# Editing a helical minibinder against a Zymoseptoria BLOC-1 subunit

Our starting design was a 69-residue minibinder that laid its two helices along a helical surface of the target, biogenesis of lysosome-related organelles complex 1 subunit 1 from Zymoseptoria.

Target sequence: MGNPAAIARAERCMVRYDHAYDAVVDMRILVDQDHQVLNTTSQAWAAELGLLETAIEVFRSSDDGIRSTTRDSLIALATRFNQLENTMAVLNNRWEIRVALLEGLEAELDVATVRMEYFMNLAGGDDGGNDDAQFDPDLQDEE

Starting binder: NDNKKFLKSVKEIANRIEDRYEELAAEIADSDDDDDDDVEDDEELAKLYFRLFTSIIKWLNILKKMISR

Predicted complex (target, then binder):
Amino acid sequence: MGNPAAIARAERCMVRYDHAYDAVVDMRILVDQDHQVLNTTSQAWAAELGLLETAIEVFRSSDDGIRSTTRDSLIALATRFNQLENTMAVLNNRWEIRVALLEGLEAELDVATVRMEYFMNLAGGDDGGNDDAQFDPDLQDEE
Amino acid sequence: NDNKKFLKSVKEIANRIEDRYEELAAEIADSDDDDDDDVEDDEELAKLYFRLFTSIIKWLNILKKMISR
């Protein structure tokens, strides 16, 4: 049977918990995607470093007959390397922003969890009463 | 282990680039009164090596943070 008002509060807390949980899950997916792309991109960046190192040495050892060709190859690789670094910088910045957002969402989920557990215990009956005056719900209107 | 192997390989590239830069800087110092075209090419390569080295150090620090998370 149960107290109808306590059950209604518990149900509202469960809805808020579900929304906070979904927000954490959604952001974690985005953080994990960015982390995976950063890992892949950093491996490509290291491979391009090796190619560029080789291209520099080829240019340094080239004679006058091929120096223009080896210079053009080096310039092309350096240009591609710069583009890759720009991509890495954008990805790293977005990943850091999303990590900070995820930490905030996890804190909100922790609060929603505590509130849900508190009001579920009140709706369960026997434990109710003496603790509900000390645990004030959030400032939101629960009407 | 795979992340440690990756970071080690990047550090090895950084060390080689630093060595190449020092070699090139010595060649530039020795060639002050030589062919101007060779000096200009060497100066551009020195800028490239220095830029690559600073890029590697920056990204090594970033990658260490990313891997630790």

The binder's second helix supplied much of the hydrophobic contact, from L45 against target F59, through W59 against target W45 and M88, to M66 against target W95. Its first helix added nonpolar contacts and salt bridges to target E53, E57 and R60.

All structures and binding outcomes here were computed, not measured. Each round edited the parent sequence, meaning the best binder so far.

## Round 1: Y49R/M66F

Binder Y49 rested on target I56 and hydrogen-bonded to E57, while binder M66 lay among target H35, L38, N39 and W95. With both replaced, predicted binding was sharply reduced. The variant could not be placed reliably, leaving no contacts to explain why.

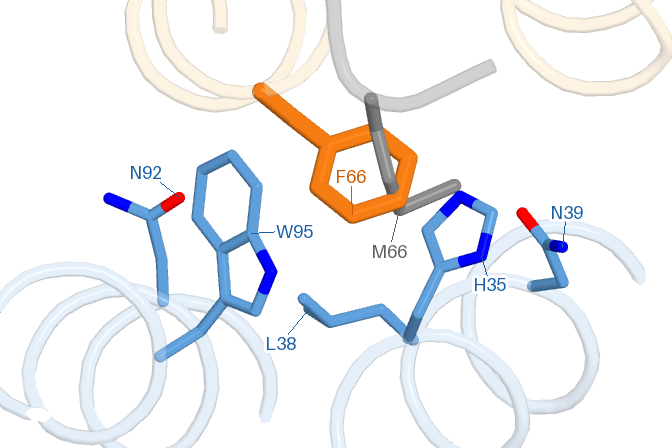
M66F beside target H35, L38 and W95, with the old side chain gray, the new one orange and target residues blue. Here and below, any dashes link polar atoms that lie close in one sampled model; a bond that most other predictions lack is treated as absent in the text.

## Round 2: E23R/Y49L/L52M

Binder E23 had no steady partner, Y49 met target I56 and E57, and binder L52 touched target L52 and F81. Predicted binding was essentially unchanged, so the parent sequence stayed.

The new leucine reached target I56 and L74, and the methionine added target A78, but the arginine sat near the like-charged target R60. Nonpolar gains may have offset that repulsion and the lost bridge from binder D41 to target R67.

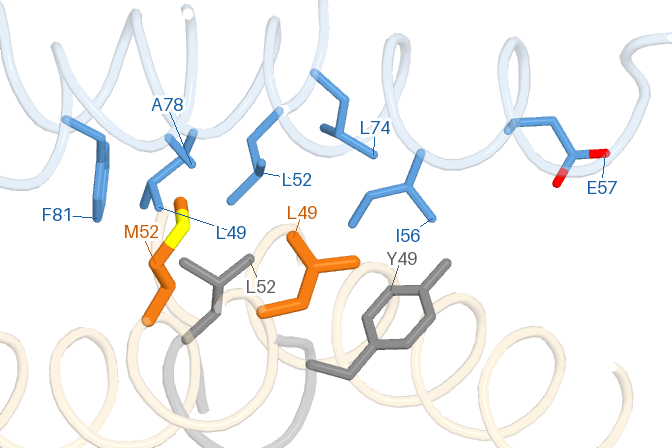
L52M and Y49L among target L52, I56, L74, A78 and F81.

## Round 3: F6Y/I13L/I62N

On the binder, F6 covered target S42, Q43 and A46, I13 touched target L49, and I62 grazed target N92. The variant underperformed badly in silico.

The leucine kept its partner, and the tyrosine and asparagine hydrogen-bonded to the target's S42 backbone and N92, respectively. Those bonds perhaps failed to repay the cost of stripping water from polar groups. Binder L63 also lost target S42.

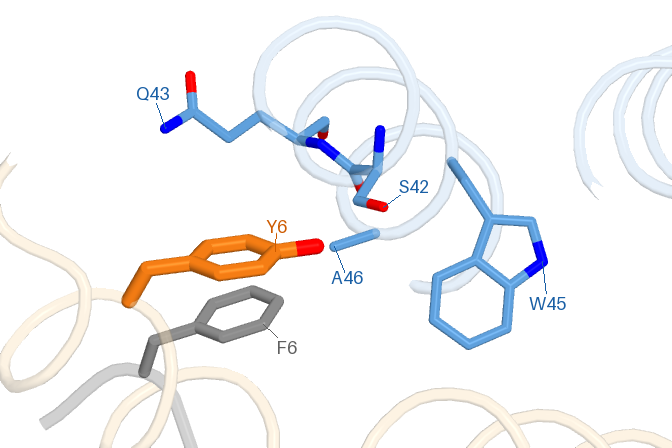
F6Y with target S42, Q43, W45 and A46.

## Round 4: L48M/Y49M

Both binder residues leaned on target I56, with the tyrosine also bonding to target E57. The methionine pair performed about level with the parent sequence in silico and was not kept.

Binder M48 shifted to target I75 and A78, while binder M49 touched target L52, I56 and L74. As in round 2, the tyrosine's hydrogen bond seemed dispensable when an aliphatic side chain took its place.

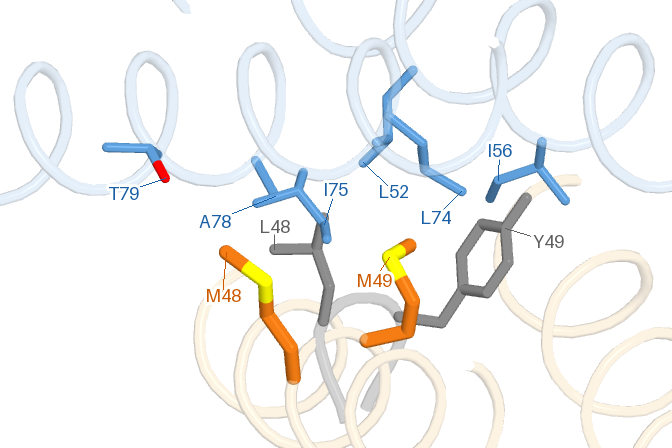
Y49M and L48M near target L52, I56, L74, I75 and A78, with the old binder overlaid on the new pose.

## Round 5: L48V/R51S/I62Q

In the binder, L48 contacted target I56, R51 had no regular partner, and I62 brushed target N92. Predicted binding fell steeply.

The valine still met target I56, the serine remained unengaged, and the glutamine hydrogen-bonded to target N92. These contacts did not explain the drop, although a polar amide at binder position 62 had again accompanied a large loss.

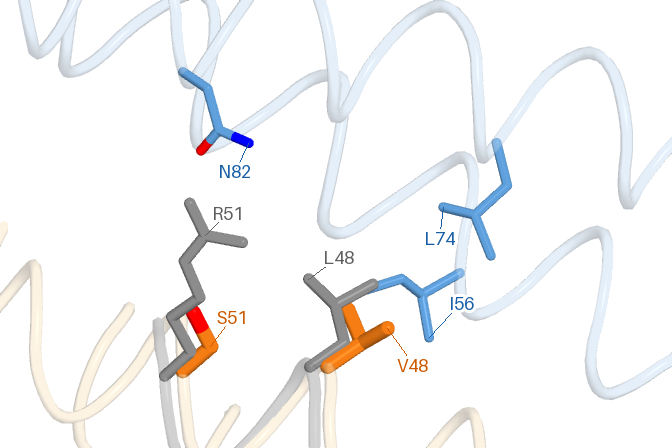
L48V and R51S with target I56, L74 and N82.

## Round 6: R16A/L45F/L63Y

Here the binder's R16 paired with target E53, its L45 sat against target F59 and R60, and its L63 met target S42. The edits greatly reduced predicted binding.

The phenylalanine added target I56, but the alanine gave up the salt bridge and the tyrosine found no stable contact. Binder D41 also lost target F59 and R67, so several losses probably added up.

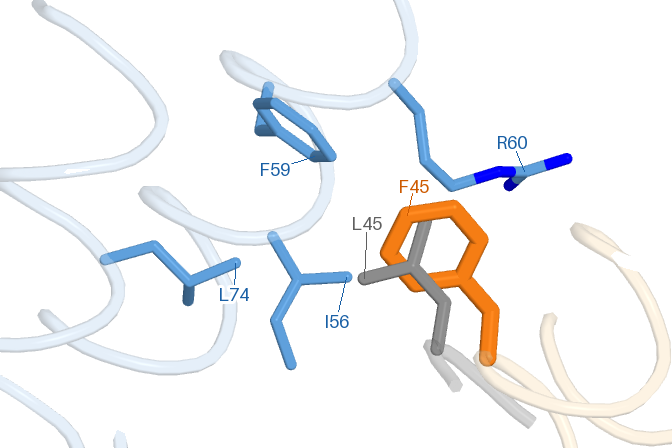
L45F among target I56, F59, R60 and L74.

## Round 7: R16I/E27K/Y49R

Binder R16 and E27 bridged to target E53 and R60, respectively, and binder Y49 contacted target I56 and E57. In silico, this combination heavily underperformed the parent sequence.

No dependable pose emerged. Removing both bridges while bringing positive charges toward target R60 was a plausible cause.

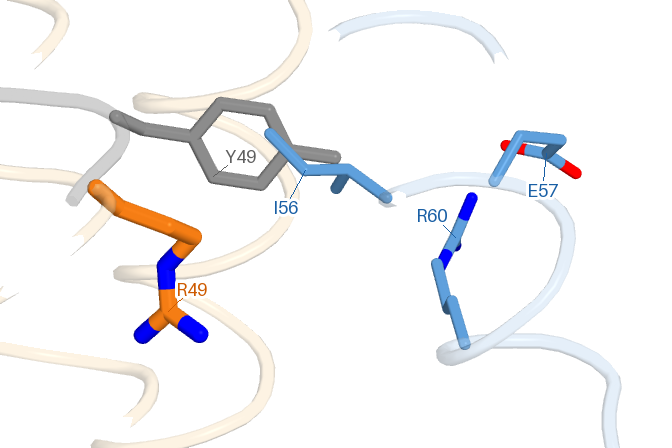
Y49R with target I56, E57 and R60.

## Round 8: R16Y/L48W/Y49N

These edits replaced the binder's R16, partner of target E53, and its L48 and Y49, which shared target I56. A large reduction in predicted binding followed.

The binder's placement was uncertain. We could only suspect the missing charge, or a poor fit of bulky tryptophan and polar asparagine around target I56.

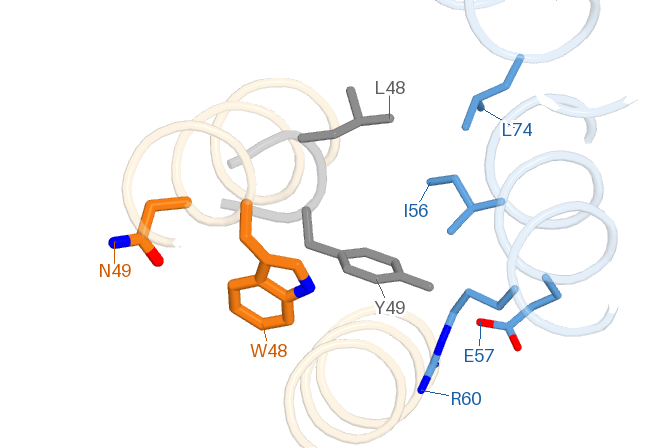
Y49N and L48W near target I56, E57, R60 and L74, with the variant overlaid on the earlier design's pose.

## Round 9: L24V/M66H

Binder L24 only skimmed target R60, and binder M66 contacted target H35, L38, N39 and W95. This variant outperformed in silico and became the parent sequence.

The valine stayed peripheral. The histidine retained target L38 and W95 and hydrogen-bonded to N92, suggesting that a polar ring suited this mixed patch. Binder E23 and E44 also gained bridges to target R60 and R71, respectively. Neither edit was tested alone.

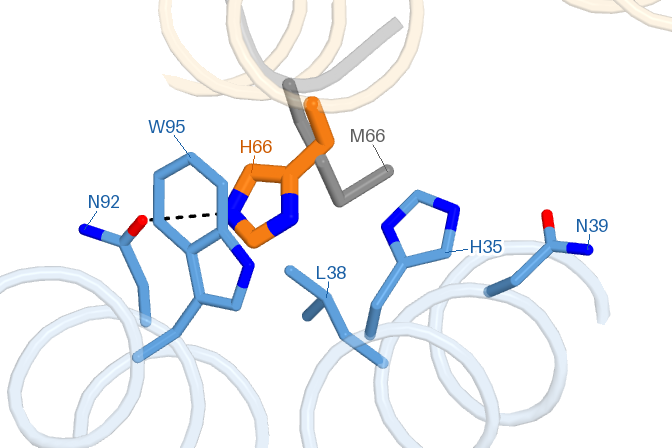
M66H among target H35, L38, N39, N92 and W95.

## Round 10: F6I/R69I

Binder F6 spanned target S42, Q43 and A46. Binder R69 now lay on target W95 and V99 and bridged to E103, near the target's positive R28. Predicted binding was reduced.

Binder I6 retained only target Q43, and binder I69 only target W95. The smaller, branched side chains probably covered too little surface, and the salt bridge was gone.

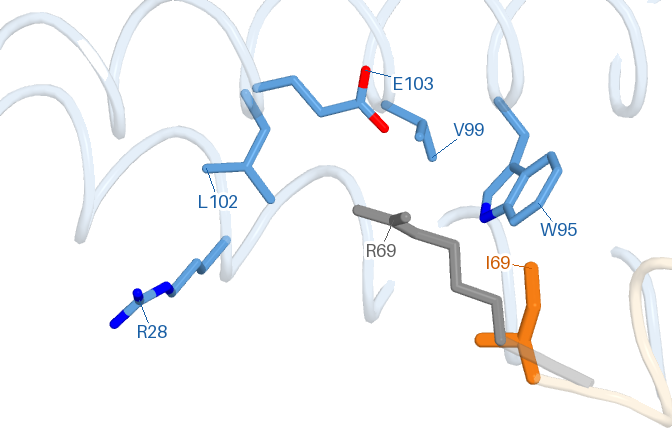
R69I with target R28, W95, V99 and E103.

## Round 11: V10L/Y49K

Binder V10 touched target W45, and binder Y49 rested on target I56. The pair underperformed by a wide margin in silico, with no trustworthy pose. Earlier rounds made a charge beside nonpolar target I56 the likelier culprit.

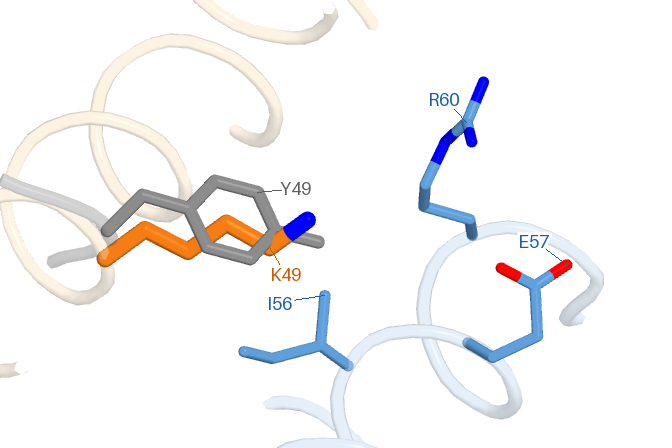
Y49K with target I56, E57 and R60.

## Round 12: L45I/Y49K/R69Y

The binder's L45 contacted target F59 and R60, its Y49 target I56, and its R69 target W95, V99 and E103. Predicted binding was much reduced.

The isoleucine kept only target F59, while the new tyrosine spread over target V31, W95 and V99. The lysine bridged to target E57 but sat close to R60 and against I56, where repulsion and partial burial may have outweighed the bridge.

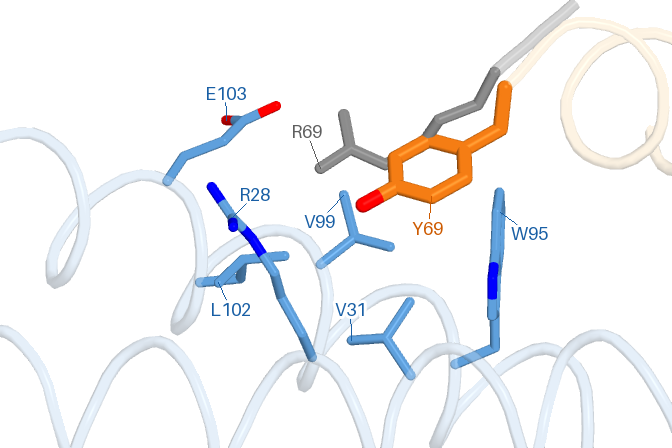
R69Y near target V31, W95, V99 and E103.

## Round 13: V10T/R20I

Binder V10 met target W45, and binder R20 paired with target E57 near R60. Changing them produced a design that strongly underperformed in silico.

The threonine lost hold of target W45, and the isoleucine traded the salt bridge for contact with target I56 and R60. Binder D41 lost target F59 and R67 too. Any of these losses could have contributed.

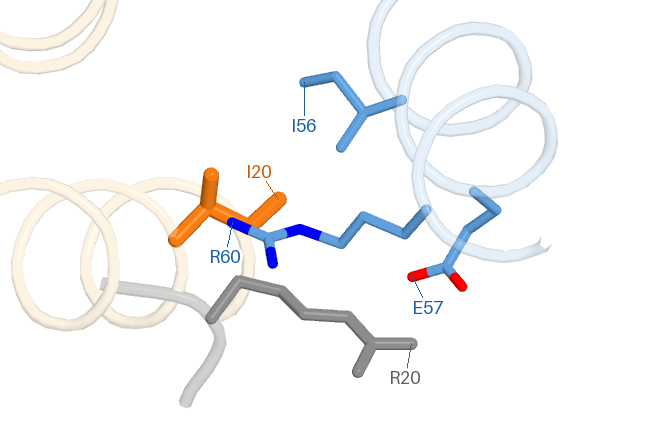
R20I beside target I56, E57 and R60.

## Round 14: Y49W/I56Q

Binder Y49 leaned on target I56, while the binder's own I56 nestled against target W45 and L49. Predicted binding dropped severely, and no clear bound arrangement was found. A polar glutamine on that hydrophobic patch was one possible reason, an oversized tryptophan another.

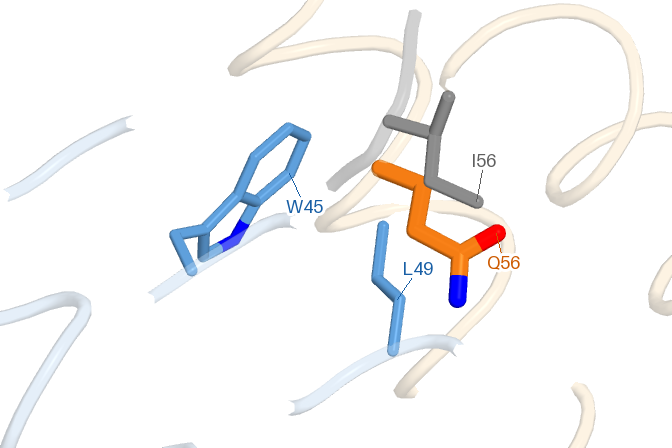
I56Q with target W45 and L49.

## Round 15: I13R/R16A

Binder I13 touched target L49, and binder R16 bridged to target E53. The result underperformed the parent sequence in silico.

The new arginine took over the bridge, kept target L49 and hydrogen-bonded to the backbone of target A46. Moving the charge apparently was not an equal trade, perhaps because contacts elsewhere slipped, including binder E44 with target R71.

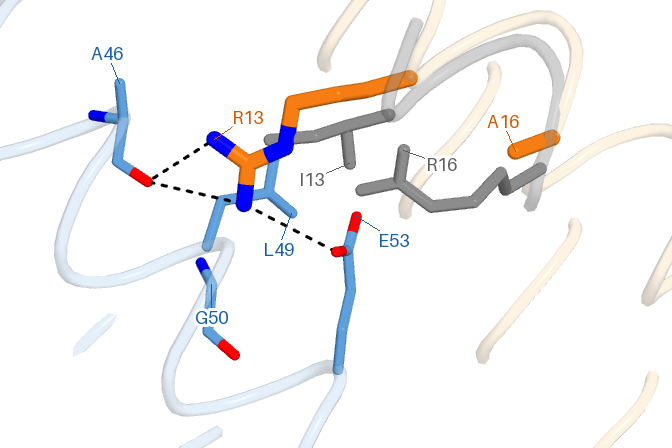
I13R and R16A with target A46, L49, G50 and E53.

## Round 16: V10L/I17F/R69Y

The binder's V10 met target W45, its I17 had no lasting contact, and its R69 engaged target W95, V99 and E103. Predicted binding improved, and these edits were kept.

The leucine held target W45, and the phenylalanine reached target E53. The tyrosine covered target W95 and V99, giving up the bridge but removing a positive charge near target R28. Binder R51 also engaged target F81, N82 and E85, though binder I13 lost target L49.

Larger nonpolar surfaces may have helped, but no edit was isolated. Finding V10L and R69Y here strengthened the case against Y49K in rounds 11 and 12.

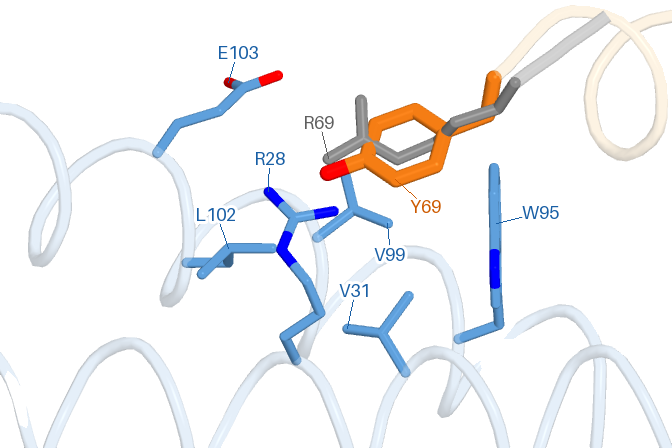
R69Y with target R28, W95, V99 and E103.

## L24V/M66H and V10L/I17F/R69Y together

The best design in silico carried the edits from rounds 9 and 16.

Final binder: NDNKKFLKSLKEIANRFEDRYEEVAAEIADSDDDDDDDVEDDEELAKLYFRLFTSIIKWLNILKKHISY

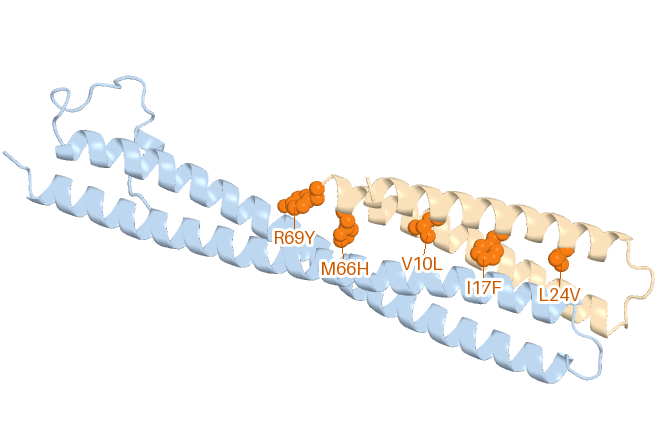
The whole final complex, with the target pale blue, the binder pale orange and side chains changed from the start as orange spheres.

So what did this target want? The predictions favored a hydrophobic stripe on the binder: L10, I56 and W59 around target W45, L52 against target F81, and L45, L48 and Y49 over target F59 and I56. Binder W59 was never edited, so its importance rested on contacts alone. Binder position 49 accepted tyrosine, leucine or methionine.

Alongside that stripe, they favored complementary charges, with binder R16 and R20 facing target E53 and E57, and binder E23, E27 and D41 facing the target's R60, R67 and R71. Rings featured at the edges: binder F6 by target A46, binder F17 by target E53, and binder H66 and Y69 around target W95.

The choices to avoid, all inferred from combined edits, were arginine, lysine, asparagine and possibly tryptophan at binder position 49, polar replacements at 10, 56 or 62, and removal of the arginines at 16 and 20. A new hydrogen bond or salt bridge was no guarantee of better predicted binding.